Client: The target is a membrane protein from Alphaproteobacteria, and the sequence may be only one domain of it.
Target sequence: MVAHGNQRNKWRREAFIEAYGPGRFTIGDRVINGALLVLPDRWIPLDVAKFDHLDEDILTAIKPLMDGLDILLIGTGASMALIPGYVREWALAAHMSMDPMDSGAAARTFNVLLSEERRVAALLFPV
Starting binder, a 63-residue minibinder: MIDFDAIFREVREMDDLETLVALYLDFLRAFKKSPSPRARREGERVERIFAERIEELLRELRQ

Predicted starting complex, target first:
């Protein structure tokens, strides 16, 4: 009998990002429109679509989900954007390494780190 | 006029993580739109209640 291929994973279902495109991401068989926070085992959609709409309220709302994580990737859209100071201060206060990049790079990097069982999250804004 | 008692009850009874995060964000946004100095202390208390409930629910889902 063939065991399913998740014997080495501690998560019920890993949230690998299967695809991305204008305005959307695909995780598993779900298409998610807009921005999202991806954790190792789930995702939380956010009520915005563009990186320049990120604000302190969004960061405050997601902070309780960061427990146990070490790395936050920030996918800023089609190209890397400047990271405002309040975002850097937030990541420092949360004791997380923050890595900004374009969203395609962030999705691919998240998948690599997740496959290495790293404690990573990705805050992704669609292209 | 924010009804903090209603918010406390809704948060304690919410068992869906995605909905709870969405409600927290909605609260944070609504609080900014109708700030009052008297409500500032209560708003900080609501933030703690949301954060604690989200952490609690996440722990339950991972056990």
């Amino acid at each position: 009998m063939v065991a399913h291929g998740n014997q080495r994973n501690k998560w019920r279902r890993e949230a690998f990002i299967e695809a991305y495109g204008p305005g959307r991401f695909t995780i598993g068989d779900r298409v998610i429109n807009g921005a999202l926070l991806v954790l190792p085992d789930r995702w939380i959609p956010l009520d915005v679509a563009k990186f320049d709409h990120l604000d302190e309220d969004i960061l405050t709302a997601i902070k309780p989900l960061m427990d146990g994580l070490d790395i936050l990737l920030i996918g800023t859209g089609a190209s890397m954007a400047l990271i405002p100071g309040y975002v850097r201060e937030w990541a420092l206060a949360a004791h997380m390494s923050m890595d900004p990049m374009d969203s395609g790079a962030a999705a691919r990097t998240f998948n690599v780190l997740l496959s290495e069982e790293r404690r990573v999250a990705a805050l992704l804004f669609p292209v | 006029m924010i009804d903090f008692d209603a918010i406390f009850r809704e948060v304690r009874e919410m068992d869906d993580l995605e909905t709870l995060v969405a409600l927290y964000l909605d609260f944070l946004r609504a609080f900014k739109k109708s700030p009052s100095p008297r409500a500032r202390r209560e708003g900080e208390r609501v933030e703690r209640i949301f954060a604690e409930r989200i952490e609690e629910l996440l722990r339950e889902l991972r056990q």
Nothing here is measured: the structures are modelled, and each verdict on binding is computed from how a structure prediction model scores the interface.

Client: Round one is L to Y at position 28, on the binder's helix 2. L28 touches the target's D57, T60 and A61. Is the substitution predicted to be deleterious to binding?

Consultant: Yes, strongly deleterious by prediction, so the starting design remains the reference. With Y28 the model finds no placement it trusts, so there are no new contacts to read. A likely reason is size: tyrosine is bulkier than leucine and adds a polar hydroxyl where a compact, greasy side chain sat.

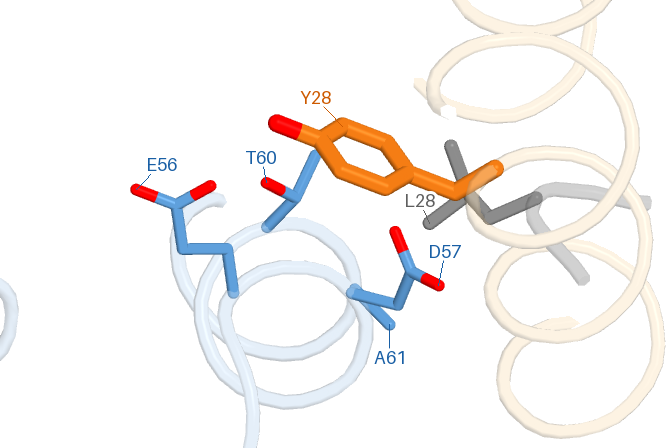
L to Y at position 28, with the old side chain in gray, the new one in orange and the target's E56, D57, T60 and A61 in blue; the variant is laid onto the earlier design's pose. The close-ups each come from a single predicted structure, whose polar contacts are dashed; only those that persist from model to model count as bonds in the text.

Client: The next round changes helix 3 twice: I to L at position 54 and L to M at position 61. I54 rests against the target's P64 and L65, and L61 against its R42. Would the double variant be a stronger or a weaker candidate?

Consultant: Weaker, by a plain margin in the predictions, so the reference stays. Yet L54 still meets P64 and L65, and M61 still meets R42. All four side chains are hydrophobic, and the listed contacts don't explain the loss. Nor can it be assigned to either substitution.

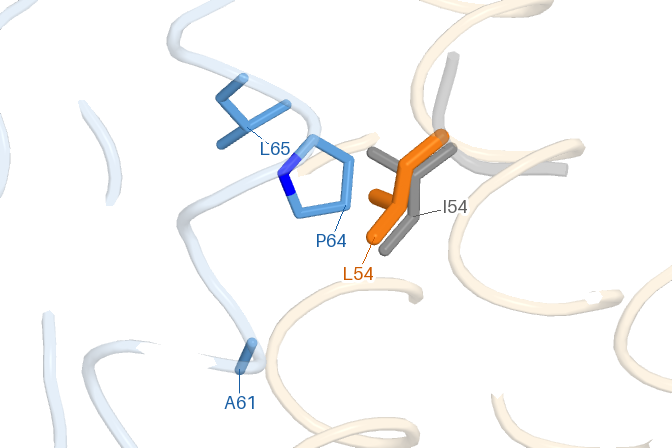
I to L at position 54, drawn with the target's A61, P64 and L65.

Client: Now K to Y at position 32 on helix 2, together with L to F at position 61 on helix 3. K32 lies against the target's D57 and forms a salt bridge with it; L61 touches R42. How is binding affected?

Consultant: Very negatively, according to the model, and the reference is unchanged. Neither new residue has a contact worth quoting, because the pose is not trusted. Tyrosine cannot replace lysine's positive charge beside D57, which probably contributes, but the pair leaves the share of L61F unknown.

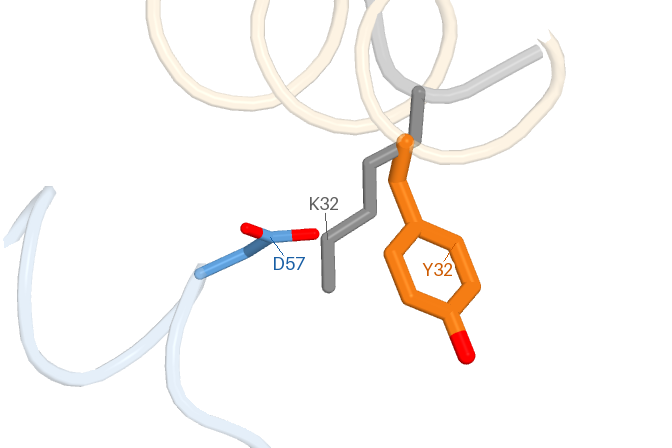
K to Y at position 32, drawn with the target's D57; the variant is laid onto the earlier design's pose.

Client: Position 54 again, this time I to H alone. The isoleucine sits against the target's P64 and L65. Good or bad for binding?

Consultant: Bad, and by a large margin in the computed ranking. The reference keeps I54. The model offers no dependable position for H54. Histidine is more polar than isoleucine, so it is probably a poor match for the hydrophobic surface of P64 and L65.

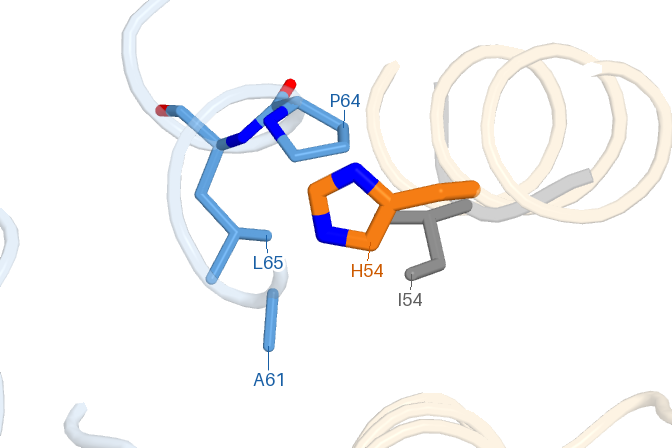
I to H at position 54, drawn with the target's A61, P64 and L65; the variant is laid onto the earlier design's pose.

Client: Next, E to L at position 18 on helix 2. E18 touches the target's P45. Is losing the glutamate deleterious?

Consultant: Yes, severely so by prediction, and E18 stays in the reference. The binder is modelled in a different pose, in which L18 has no lasting contact with the target. The old contact with P45 alone doesn't account for so large an effect. The change of pose goes along with it, but its cause isn't visible.

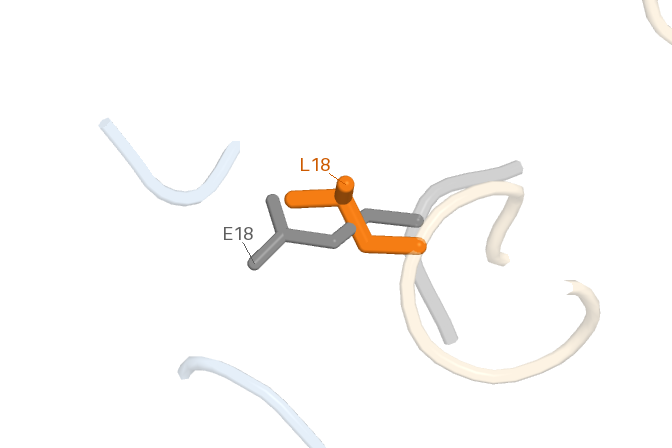
E to L at position 18, with the old binder laid onto the new pose; no target residue is close enough to be drawn.

Client: Then E to R at position 55 on helix 3, a reversal of charge. E55 rests on the target's P64. Would this variant be a stronger or a weaker candidate?

Consultant: Stronger, the model predicts, and plainly so. The substitution is carried forward, and the design with R55 becomes the reference. R55 keeps the contact with P64, reaches D67 and forms a salt bridge with it. The target's K63, also positive, is close by, which should be unfavorable. The attraction to D67 probably outweighs that.

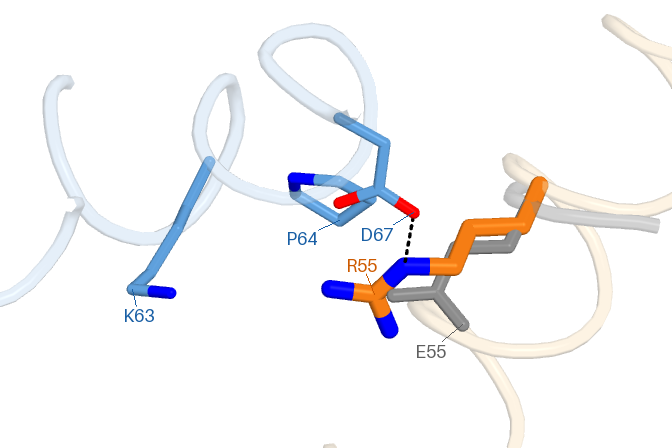
E to R at position 55, drawn with the target's K63, P64 and D67.

Client: On that new reference, two helix 2 substitutions arrive together: A to H at position 22 and F to L at position 31. Neither A22 nor F31 has a steady contact with the target. How is binding affected?

Consultant: Positively, again by a plain predicted margin. Both substitutions are kept, and the reference now has H22, L31 and R55. The side chain of H22 makes a hydrogen bond to the backbone of the target's P45, which alanine could not do. L31 still touches nothing on the target. The new bond is a plausible source of the gain, but the two changes were never separated.

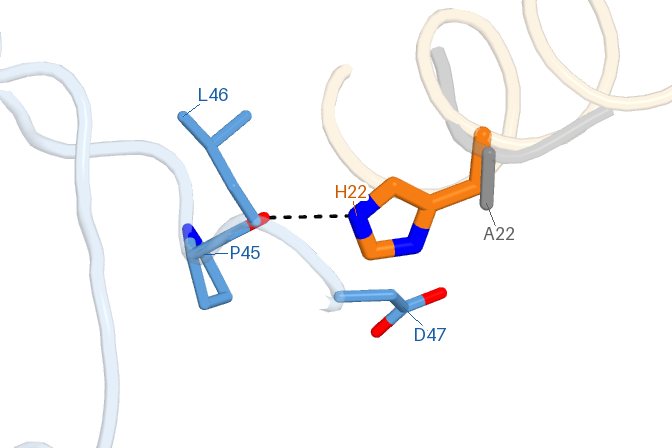
A to H at position 22, drawn with the target's P45, L46 and D47.

Client: Next come Y to F at position 24 and L to S at position 28, both on helix 2. In the current reference, Y24 touches the target's T60, A61 and P64, while L28 touches D57, T60 and A61. Good or bad for binding?

Consultant: Bad, with a large predicted drop, so neither is adopted. F24 keeps T60 and A61 but loses P64; S28 keeps only D57. Elsewhere, L17 loses I44, L58 loses R42, and R62 no longer rests on D41, though it gains a hydrogen bond to the backbone of D67. Serine is small and polar, so it probably fills leucine's place poorly. How much the loss of tyrosine's hydroxyl matters can't be told.

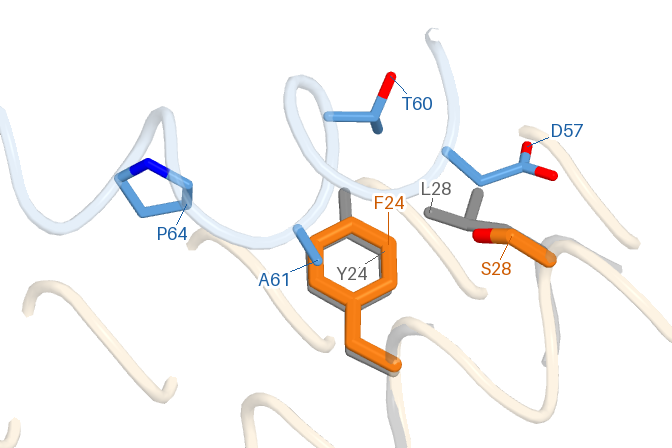
Y to F at position 24 and L to S at position 28, drawn with the target's D57, T60, A61 and P64.

Client: Position 24 returns as Y to W, paired with R to Y at position 55. Y24 touches T60, A61 and P64; R55 touches P64 and D67, has its salt bridge with D67, and sits near the like-charged K63. Is the pair deleterious?

Consultant: Yes, heavily, on the model's reckoning, and the reference holds. W24 keeps all three of its contacts, and Y55 still reaches P64 and D67. But the pose shifts, and contacts from L17 to I44, L28 to A61 and A51 to P64 disappear. Tyrosine can't form the salt bridge that arginine made with D67, a likely part of the cost. The effect of tryptophan remains unseparated.

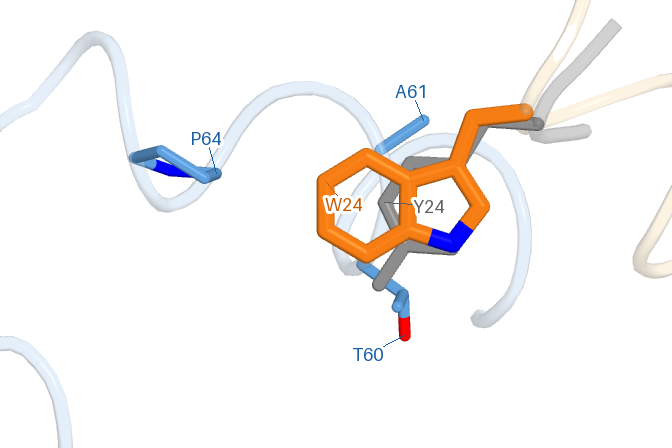
Y to W at position 24, drawn with the target's T60, A61 and P64.

Client: Now R to L at position 62, near the end of helix 3. R62 lies against the target's W11 and D41, forms a salt bridge with D41, and has the like charge of R42 nearby. Stronger or weaker?

Consultant: Weaker, plainly, in the predicted ranking, and R62 stays in the reference. L62 only grazes the target's K10, although L17 now also touches R42. Leucine has no charge to pair with D41. Losing that salt bridge probably costs more than is gained by removing the repulsion from R42.

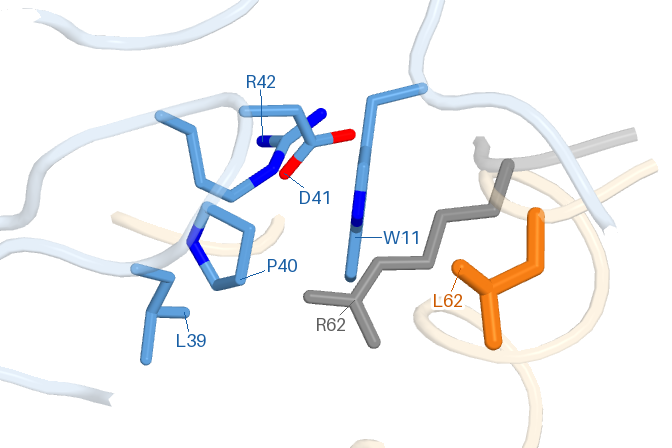
R to L at position 62, drawn with the target's W11, L39, P40, D41 and R42.

Client: Then L to K at position 17 on helix 2. L17 sits against the target's I44 and L65. How is binding affected?

Consultant: Very negatively, as modelled, and the leucine stays. No reliable pose emerges for K17. A charged lysine is an unlikely partner for two hydrophobic residues, which probably explains the result.

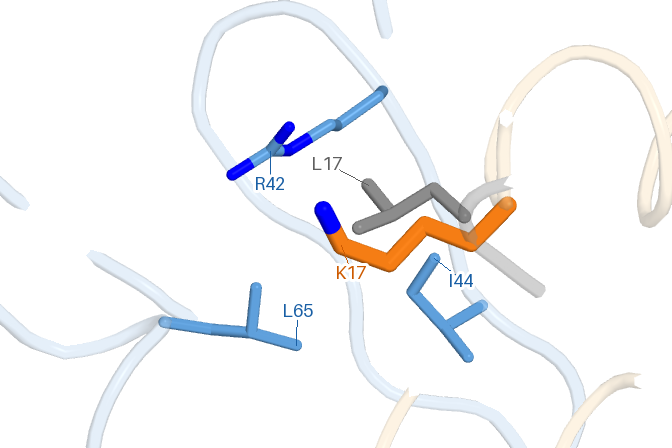
L to K at position 17, drawn with the target's R42, I44 and L65.

Client: Another helix 2 pair: Y to E at position 24 and K to Q at position 32. Y24 touches T60, A61 and P64, and K32 has its contact and salt bridge with D57. Good or bad for binding?

Consultant: Bad, and far below the reference by computation, so both original residues remain. The model is unsure where either new side chain goes. Glutamine is neutral and can't keep the salt bridge with D57, while glutamate gives up the aromatic ring. Either could contribute, and this pair doesn't say which does.

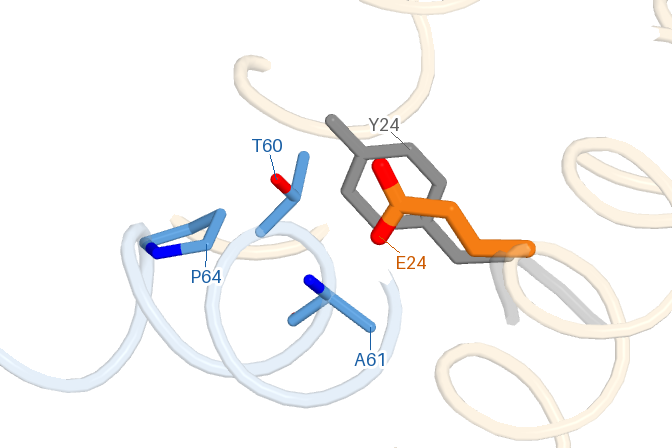
Y to E at position 24, drawn with the target's T60, A61 and P64; the variant is laid onto the earlier design's pose.

Client: What about E to D at position 18 with L to E at position 25, again on helix 2? E18 touches P45, and L25 touches D57 and I58. Is this combination deleterious?

Consultant: Yes, the predicted loss is large, and the reference is unchanged. There is no trustworthy pose from which to read contacts. Glutamate at position 25 would bring a negative charge near the target's D57 and replace a greasy side chain, a plausible cause. Whether shortening E18 to aspartate also hurts stays open.

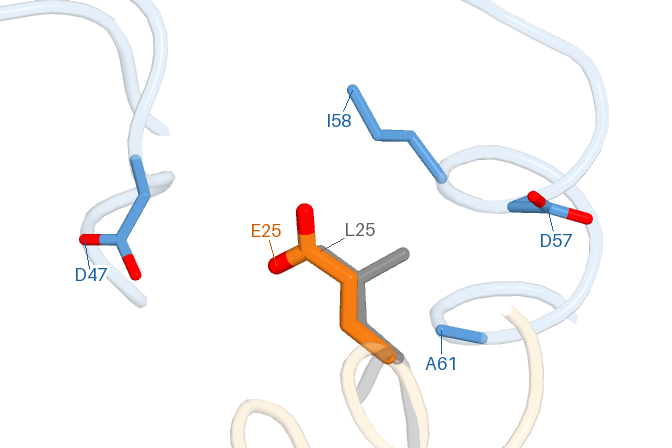
L to E at position 25, drawn with the target's D47, D57, I58 and A61; the variant is laid onto the earlier design's pose.

Client: Position 25 again, now L to I, with L to H at position 58 on helix 3. L25 touches D57 and I58; L58 touches R42 and L65. Stronger or weaker?

Consultant: Neither; the variant is predicted to be about equivalent, and the existing reference is retained. I25 keeps I58 and swaps D57 for A61, while H58 keeps both R42 and L65. L17 gains R42, L28 loses A61, and R62 is no longer close to R42. Isoleucine is about as hydrophobic as leucine, which fits the small change, though opposing effects could also cancel.

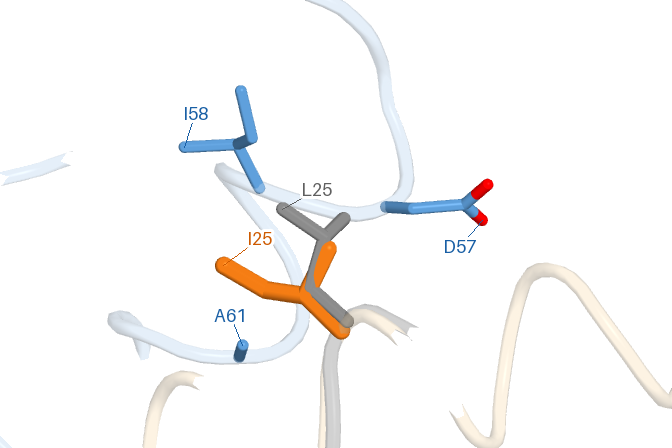
L to I at position 25, drawn with the target's D57, I58 and A61.

Client: Two basic residues change next: K to H at position 32 and R to K at position 62. K32 pairs with D57; R62 pairs with D41, touches W11, and lies near R42. How is binding affected?

Consultant: Negatively, by a plain predicted margin, so neither is carried forward. H32 makes a hydrogen bond to D57 in place of the salt bridge. K62 has only marginal contact with D41 and R42, and L17 gains R42. Lysine keeps the positive charge at position 62, so charge alone seems insufficient there, but the loss could come from either position.

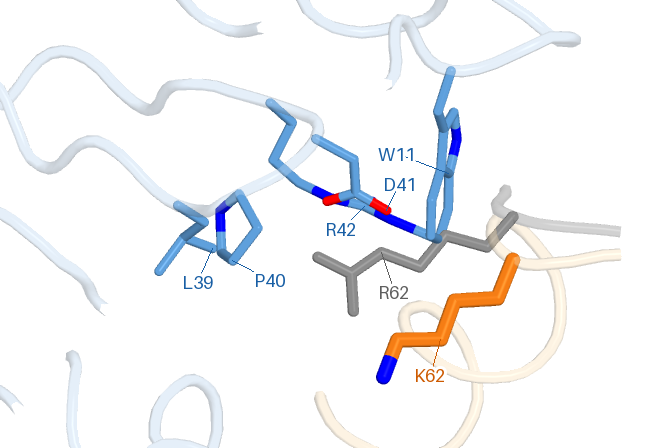
R to K at position 62, drawn with the target's W11, L39, P40, D41 and R42.

Client: Then L to N at position 28 and I to V at position 54. L28 touches D57, T60 and A61, and I54 touches P64 and L65. Good or bad for binding?

Consultant: Bad, with a large loss expected, and the reference stands. N28 makes a hydrogen bond to D57 but gives up T60 and A61; V54 keeps P64 and L65. L25 and F50 gain A61, and F50 also gains P64. Meanwhile R55 loses P64 and its closeness to K63, and R62 no longer rests on D41. Polar asparagine is probably a poor substitute for leucine beside A61, though valine's part isn't isolated.

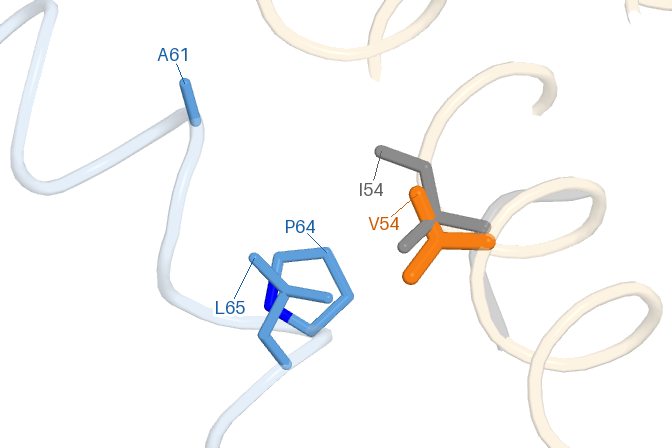
I to V at position 54, drawn with the target's A61, P64 and L65.

Client: And H to V at position 22 with L to G at position 58? H22 has its hydrogen bond to the backbone of P45, and L58 touches R42 and L65. Is that deleterious?

Consultant: Yes, plainly though not drastically, in the model's estimate, and the reference is kept. V22 has no steady contact, and G58 is left with a faint one to L65. L17 gains R42, and R62 gains a hydrogen bond to the backbone of D67 while losing its contact with D41 and its closeness to R42. Valine's side chain can't form the hydrogen bond, and glycine has no side chain to cover L65. Either loss may matter.

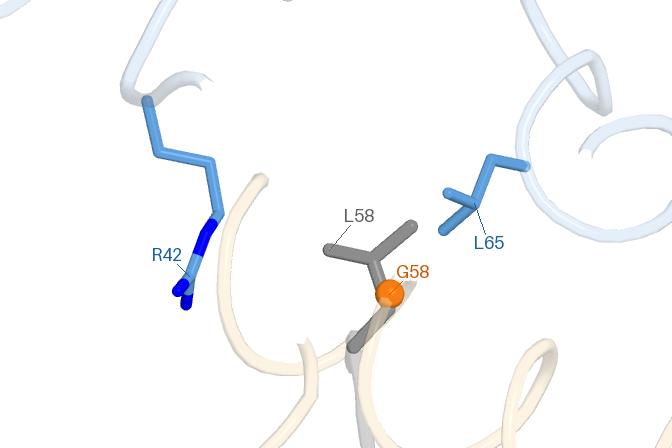
L to G at position 58, drawn with the target's R42 and L65.

Client: Which design is the overall best?

Consultant: The reference as it has stood since H22 and L31 joined R55. It is predicted to be plainly better than the starting design, and its modelled interface is confident.
Final binder: MIDFDAIFREVREMDDLETLVHLYLDFLRALKKSPSPRARREGERVERIFAERIRELLRELRQ

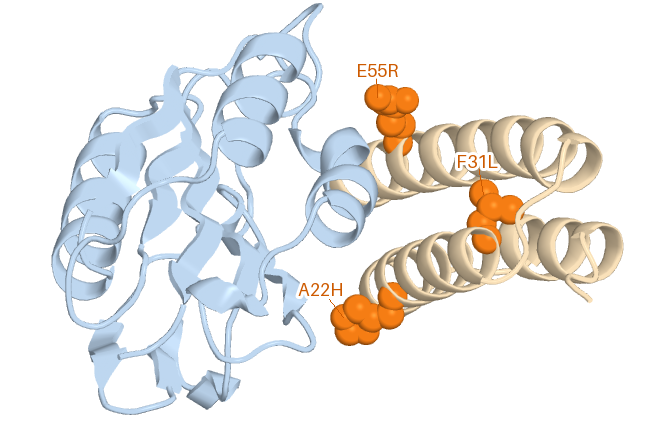
The whole final complex, with the target in pale blue, the binder in pale orange and the side chains that differ from the start as orange spheres.

Client: So what does this target want from a binder?

Consultant: The predictions favor a hydrophobic core with charges placed around it. On helix 2, L17 should stay greasy against I44 and L65; lysine there is predicted to be very costly. L28 suits the patch by T60 and A61: tyrosine fails alone, and serine and asparagine fail in pairs. L25 also favors a hydrophobic side chain, with isoleucine apparently tolerated. On helix 3, I54 faces P64 and L65. Histidine is a clear thing to avoid there, while leucine and valine appeared only in losing pairs.

Y24 is best left as tyrosine, though its replacements were all tested alongside other changes. L58 seems more flexible, since histidine was part of a neutral pair; glycine was part of a losing one.

For charge, the predictions favor a positive side chain facing each nearby acid: K32 for D57, R55 for D67 and R62 for D41. R55 has the clearest support, having improved on glutamate by itself. Leucine at position 62 is predicted to weaken binding, and lysine there gave no evidence of being an adequate stand-in. E18 should be kept, even though its contact with P45 doesn't explain why leucine does so badly. H22 is worth keeping for its hydrogen bond to P45's backbone, with the caution that its benefit was never isolated.